Designing a nanobody against a Streptomyces DUF4326 domain-containing protein

Target sequence: MTVVCLKGRRDDPEIKDVVYVGRPMYQGGWHLAGHLLANPFKVGKHGTAEDVVAKYRVWLDQHRDLVARELPRLKGQRLGCWCPEGEPCHARVLAELADAAEVTP

Starting nanobody, numbered sequentially along its chain: QVQLVESGGGLVQPGRSLRLSCAASGYISYIYEMAWYRQAPGKQRELVASINTYGITYYADSVKGRFTISRDNGKNTVYLQMNSLKPEDTAVYYCNVDDEDYWGQGTQVTVSS

The predicted pose of the binder on its target:
């Protein structure tokens, strides 16, 4: 699965079909509703990027019913977030989990 | 047609408590995060506390251990319990939804001897 950074790409047609997996974003001309699997921990508020991704993994384990319902809907999709390439990112955690999971019809 | 109505402010002595409430109405979609901001005269509005739909909170350092944010599931209502109030807590308090640039009238909190 592919993770796409949306920074600076508001008007980019290549991100038209990206599934946004972040928190609600209505600043900078964006109109993105939040995703249920958005990282509930924020860099700065709850630690560094590494800290919030580590907390996010624990949070996902604590919300297994939500993950079981929503994660299959992300399989095969391009996931949109704000994190630069190669940086810790909750969207990469979701891609990793969706790639590892078996989806039962 | 979004409306934010803050209440519960008042004039209190240092060391006393107040509880603020904010009801958000007119929202069709799910409210992810609710927050309290405050603004003293001549200063910028600053974040005091926030709580998201999963109950994860944030507090500004100046209020940690004294203030508690909470929300009522299903009512789109956020609360701020303010204990051990100090004169520097004097401000107009505003609630906020999902970091949107929309604000109600606020509620005045004045802490004075």
């Amino acid at each position: 699965m592919t993770v796409v950074c949306l920074k600076g790409r508001r008007d980019d047609p290549e991100i038209k079909d990206v599934v946004y997996v972040g928190r609600p974003m209505y600043q900078g001309g964006w109109h993105l509703a939040g995703h249920l699997l958005a990282n509930p921990f924020k860099v700065g508020k709850h630690g560094t990027a590494e800290d919030v991704v580590a907390k996010y993994r624990v949070w996902l384990d604590q919300h297994r019913d939500l993950v079981a319902r929503e994660l299959p809907r992300l399989k095969g999709q391009r996931l949109g977030c704000w994190c630069p390439e190669g940086e810790p990112c909750h969207a990469r955690v979701l891609a990793e989990l969706a790639d590892a999971a078996e989806v039962t019809p | 047609q979004v409306q934010l109505v803050e209440s519960g402010g008042g004039l209190v002595q240092p060391g006393r408590s107040l509880r603020l409430s904010c009801a958000a109405s007119g929202y069709i979609s799910y409210i992810y995060e609710m927050a309290w901001y405050r603004q003293a005269p001549g200063k910028q509005r600053e974040l005091v506390a926030s709580i998201n739909t999963y109950g994860i909170t944030y507090y500004a350092d100046s209020v940690k251990g004294r203030f508690t944010i909470s929300r009522d599931n299903g009512k789109n209502t956020v609360y701020l319990q303010m204990n051990s109030l100090k004169p520097e807590d004097t401000a107009v308090y505003y609630c906020n939804v999902d970091d949107e640039d929309y604000w109600g009238q606020g509620t005045q909190v004045t802490v004075s001897s």

Every structure and binding outcome described here is a computational prediction, not a measurement.

The first candidate combines Y32F, I56M, T57S and E100S, and is a predicted loss against the starting design. In that design, binder Y32 rests on target R23 and P24, I56 sits against target P40, F41 and H46, the T57 backbone hydrogen-bonds to H46, and E100 grazes target Y26. The candidate has no reliable pose, and the four mutations cannot be judged separately.

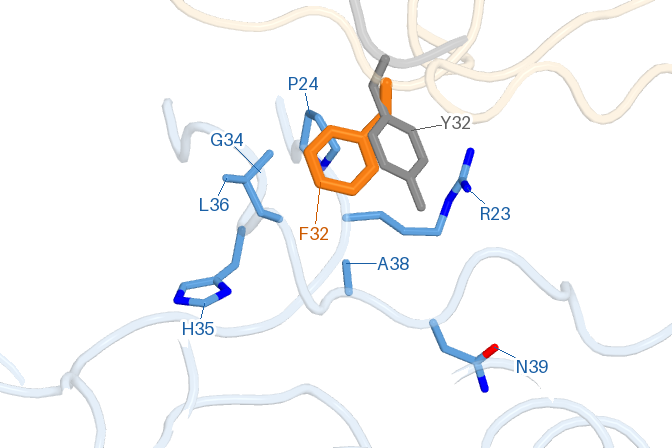
Y32F near target R23 and P24, with the old side chain gray, the new one orange and target residues blue. Here and below, any dashes link polar atoms that lie close in one sampled model; only those that persist from model to model count as bonds in the text.

N52D, in CDR2, brings a large predicted loss. Binder N52 hydrogen-bonds to the backbone of target P40, while the mutant cannot be placed with confidence. Aspartate keeps the shape but replaces a neutral amide with a negative charge, which may be poorly tolerated beside the target backbone.

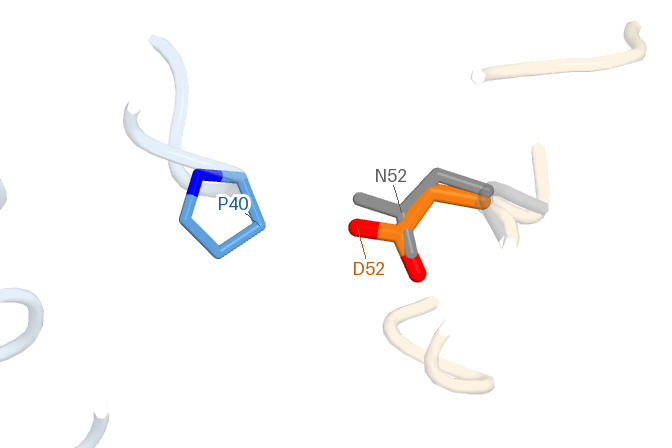
N52D beside target P40.

Together, I31L, N52S, T53G and E100R give a predicted gain and become the incumbent. In CDR1, I31 has no stable contact, whereas L31 lies against target P24, G34 and H35. In CDR3, R100 packs against target Y26, which glutamate only brushes. S52 gives up the hydrogen bond to target P40, so that bond appears dispensable, and position 53 makes no lasting contact either way.

Other contacts shift too: binder D98 gains a salt bridge to target K42, D99 switches from K42 to target R23, and Y32 leaves R23. The added packing plausibly helps, but this candidate alone cannot assign the credit.

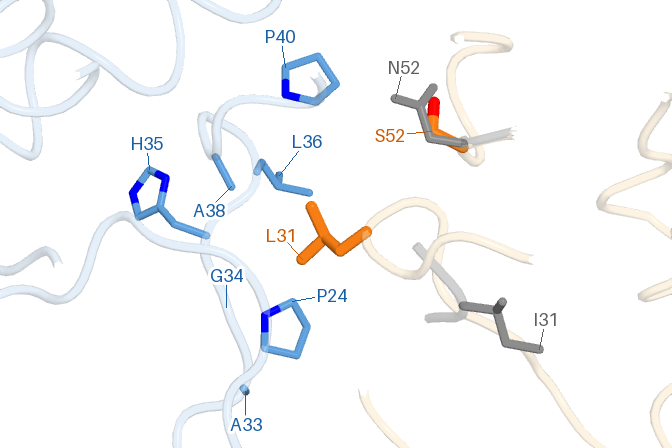
I31L and N52S near target P24, G34, H35 and P40, with the old binder laid onto the new pose.

With E33N, S50R, Y58K and D99T, the predicted loss is large. The incumbent pairs binder E33 with target K42 and K45, and D99 with target R23, while S50 hydrogen-bonds to K45 and Y58 leans on it. No dependable pose remains. Removing two acids and adding two bases opposite a positively charged patch is a likely cause.

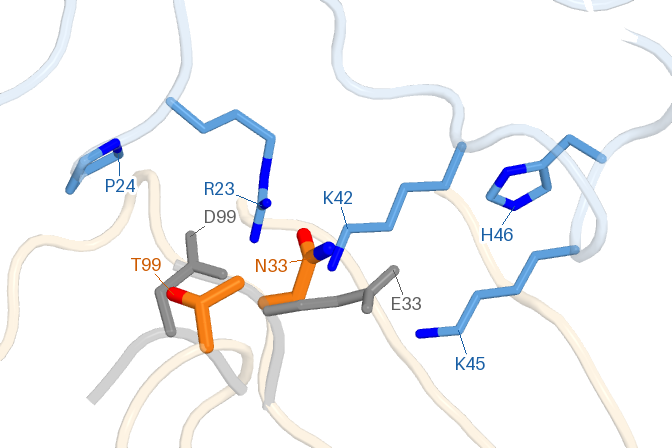
E33N and D99T near target R23, K42 and K45, with the variant laid onto the earlier pose.

Y54N alone produces a large predicted loss. In CDR2, binder Y54 hydrogen-bonds to the backbone of target L36 and packs against target W59. The asparagine mutant has no convincing pose, probably because so short and polar a side chain cannot supply the ring's surface or the hydroxyl's reach.

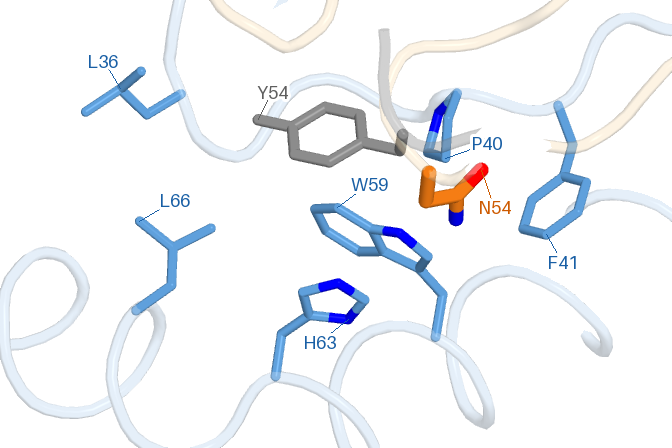
Y54N among target L36, P40, F41 and W59.

The combination L31F, Y32I, D98Y and D99E is a large predicted loss. Binder L31 and Y32 both touch target P24 in the incumbent, D98 pairs with target R23 and K42, and D99 with R23. The candidate reshapes both CDR1 side chains and removes an acid. Either could matter, but with its pose unresolved the cause stays open.

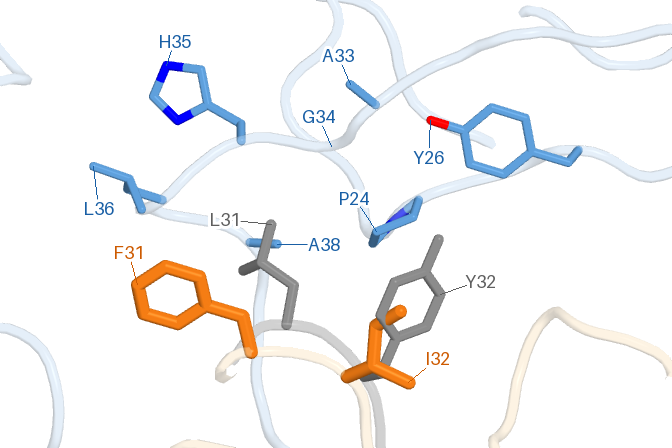
L31F and Y32I near target P24, G34 and H35, with the variant laid onto the earlier pose.

A large predicted loss follows Y54H, I56L, D98H and D99S. These mutations alter the binder's packing against target W59 and F41 and remove both CDR3 acids facing target R23 and K42. The model finds no trustworthy pose, and the nonpolar and charged changes cannot be disentangled.

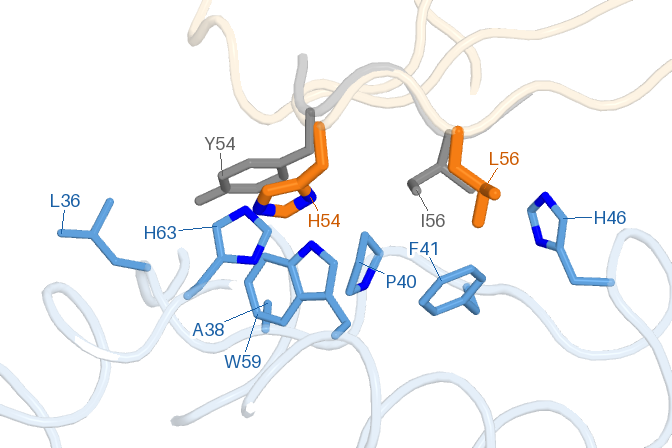
Y54H and I56L near target L36, F41, H46 and W59, with the variant laid onto the earlier pose.

Reverting one position with L31I gives a predicted loss. Isoleucine does not sustain leucine's contacts with target P24, G34 and H35. Binder Y30 picks up target L36, and Y32 reaches target R23 and the A38 backbone, but the E33 and S50 bonds to target K45 and the D98 bridge to target K42 disappear. This isolates a benefit of leucine: branching farther from the backbone apparently fits this surface better and helps keep the polar contacts aligned.

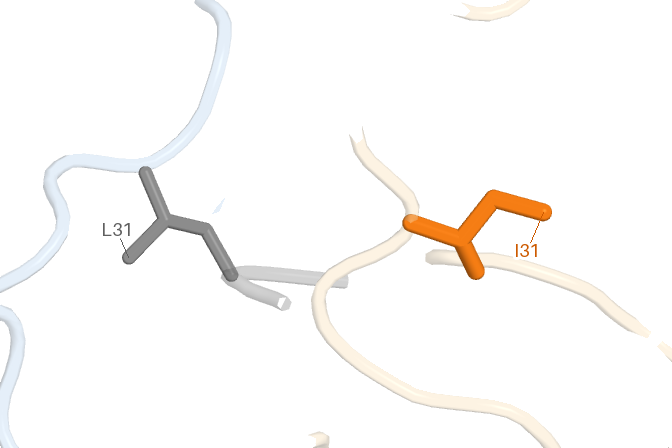
L31I with the old binder laid onto the new pose, where no target residue is close enough to be drawn.

For L31I, E33N, S52R and Y58W, the result is a large predicted loss. The candidate repeats the unfavorable isoleucine, removes the acid bridging target K42 and K45, and enlarges the binder side chains beside target P40 and K45. Its placement is uncertain, so the share due to each is unknown.

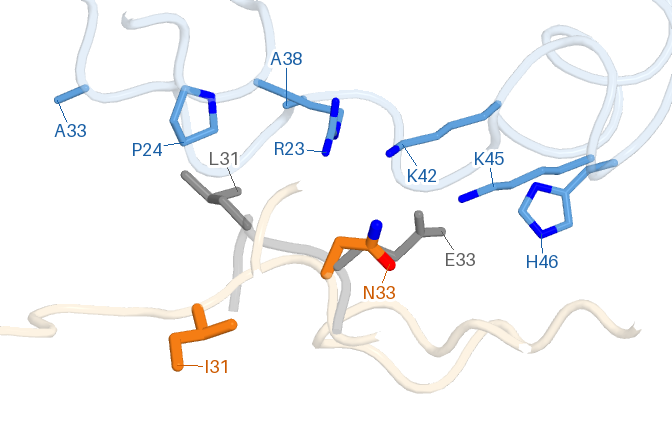
L31I and E33N near target P24, K42 and K45, with the variant laid onto the earlier pose.

D99E yields a predicted gain and is carried forward as the incumbent. Binder D99 bridges only to target R23, whereas E99 reaches both R23 and K42 and also rests on target P24. One extra methylene seems to provide useful reach with the same charge. The earlier loss that included D99E therefore probably arose from the accompanying mutations.

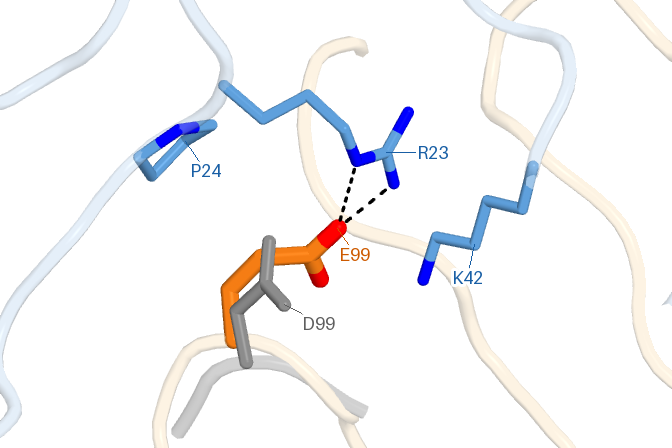
D99E beside target R23, P24 and K42.

L31Y, I56M, Y58W and R100T add up to a large predicted loss. All four replace binder residues that pack against the target: L31 at P24, G34 and H35, I56 at P40, F41 and H46, Y58 at K45, and R100 at Y26. Bulkier rings may crowd the interface, though there is no firm pose to confirm it.

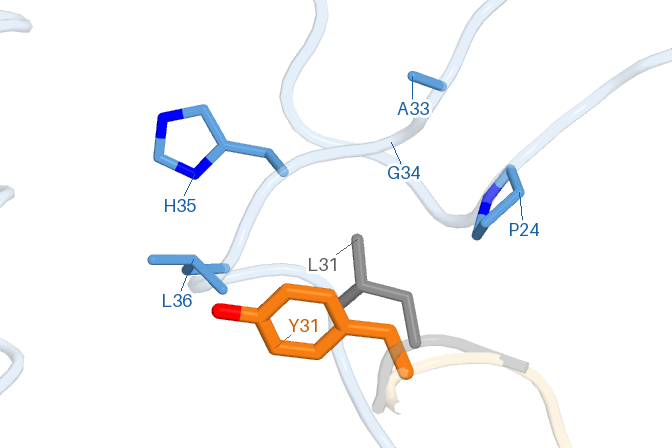
L31Y near target P24, G34 and H35, with the variant laid onto the earlier pose.

On its own, I56M causes a large predicted loss. Binder I56 nestles against target P40, F41 and H46, while the methionine mutant has no settled pose. Both side chains are nonpolar, so the site appears to select for shape, favoring compact isoleucine over a longer, flexible chain. This mutation may also have contributed to the earlier losses that contained it.

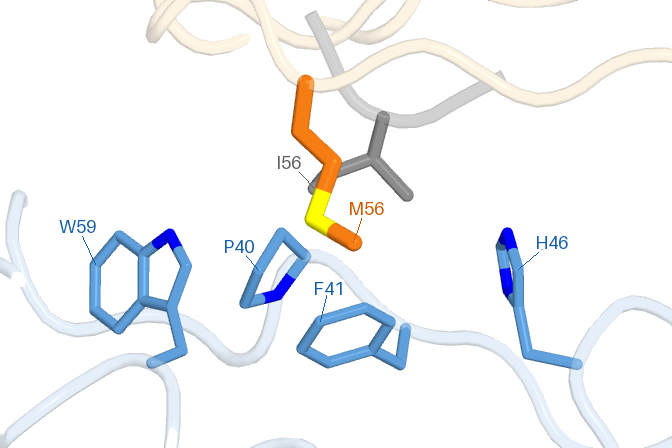
I56M among target P40, F41, H46 and W59.

The set S50N, T57A, Y58K and E99G registers a large predicted loss. Glycine removes the acid that pairs with target R23 and K42, and lysine puts a positive charge where binder Y58 meets target K45. The residues that hydrogen-bond to target K45 and H46 change too. Poorer charge matching is a reasonable guess, but no credible pose emerges.

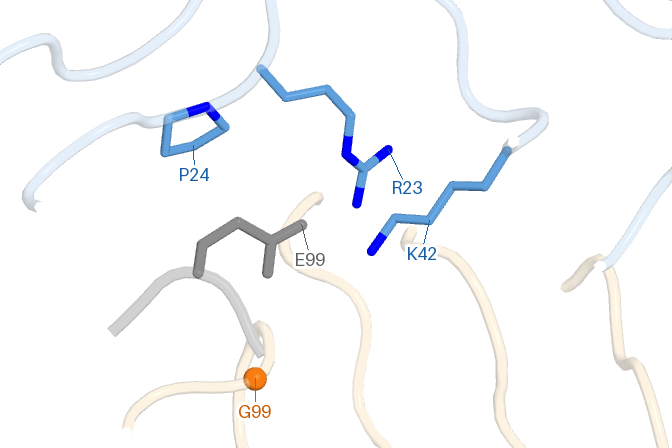
E99G near target R23, P24 and K42, with the variant laid onto the earlier pose.

Combining L31T, E33Y, Y54H and I56M leads to a large predicted loss, again without a reliable pose. I56M is costly even alone. The other mutations remove the binder's E33 bridges to target K42 and K45 and shrink the side chains facing target P24 and W59, with individual effects that remain unknown.

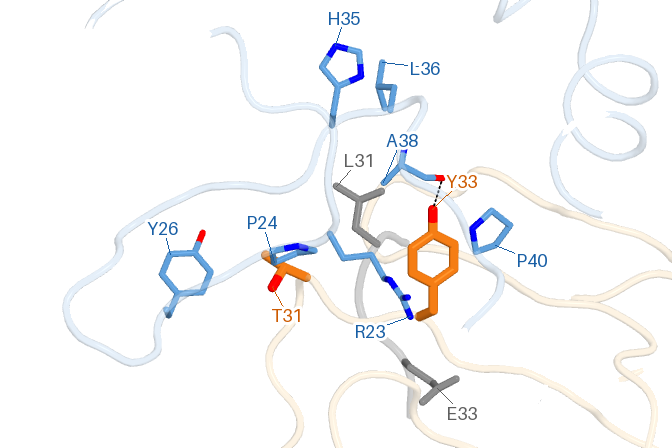
E33Y and L31T with target R23, P24, Y26, H35 and L36.

D98E leaves the prediction essentially unchanged, and the incumbent keeps D98. The binder's aspartate pairs with target K42, while glutamate pairs with target K45. Trading one lysine partner for another apparently adds nothing, so extra length does not help here as it does at position 99.

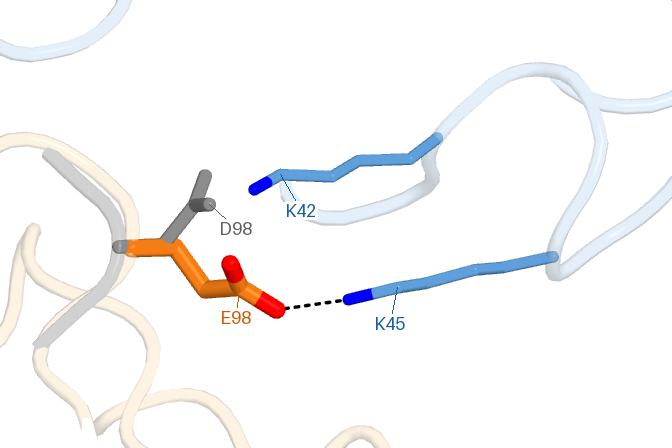
D98E beside target K42 and K45.

Y30F scores a predicted gain and becomes the incumbent. Binder Y30 has no consistent contact, and F30 only skims target L36, while binder Y54 gains packing against target L66. Dropping the hydroxyl may let the loops settle closer to this nonpolar surface, but such small contact changes do not fully explain the result.

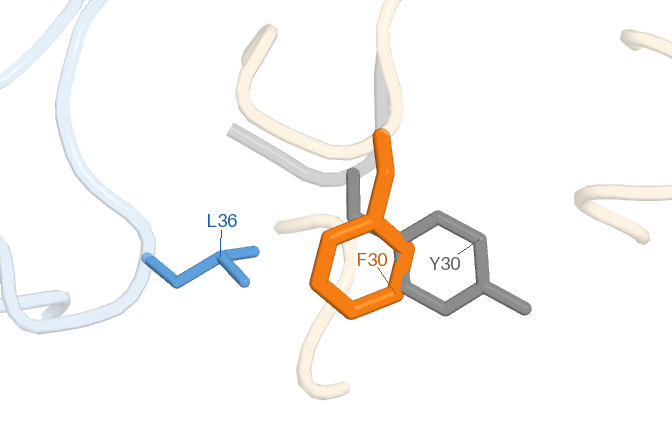
Y30F beside target L36.

Y54V results in a large predicted loss. Valine still touches target W59 and adds target P40, but lacks tyrosine's contact with target L66 and its hydrogen bond to the L36 backbone. Taken with Y54N, this suggests that neither a small polar nor a small nonpolar residue replaces a ring tipped with a hydroxyl.

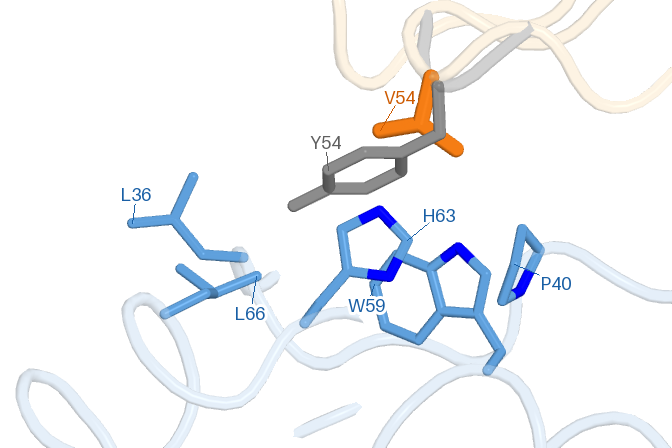
Y54V among target L36, P40, W59 and L66.

The best design carries Y30F, I31L, N52S, T53G, D99E and E100R. It is a large predicted gain over the start, with a confidently modelled interface.

Final sequence: QVQLVESGGGLVQPGRSLRLSCAASGYISFLYEMAWYRQAPGKQRELVASISGYGITYYADSVKGRFTISRDNGKNTVYLQMNSLKPEDTAVYYCNVDERDYWGQGTQVTVSS

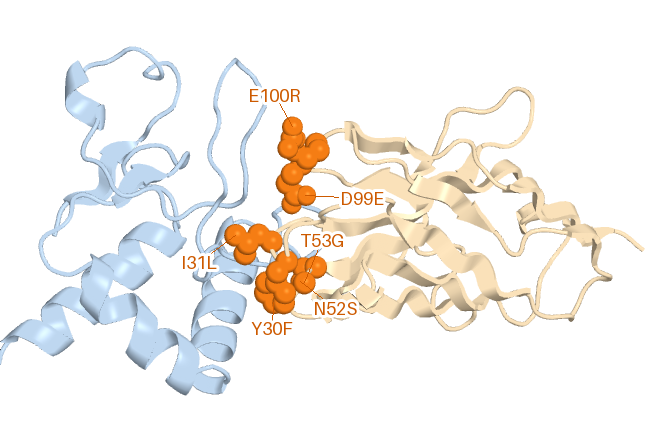
The final complex, with the target pale blue, the binder pale orange and side chains that differ from the start shown as orange spheres.

Against this target, the predictions favor closely fitted packing next to acidic side chains. The best-supported binder positions are Y54, which reaches the target's L36 backbone, W59 and L66; I56, against target P40, F41 and H46; and L31, across target P24 and G34 to L36. Phenylalanine is preferred to tyrosine at binder position 30. Binder Y32, Y58 and R100 add packing on target P24, K45 and Y26 respectively, and the T57 backbone bonds to target H46, though none of these is tested alone.

The target's lysines appear to want acidic or hydrogen-bonding partners: binder E33 pairs with K42 and K45, D98 with K42, and S50 with K45. Either acid serves at binder position 98. Glutamate is favored at 99, although the final model retains its packing on target P24 without its salt bridges. The predictions argue against small residues at binder position 54, methionine at 56, isoleucine at 31 and aspartate at 52. Less directly, since these changes come only in combination, they also discourage removing the acids or adding positive charge opposite target R23, K42 and K45.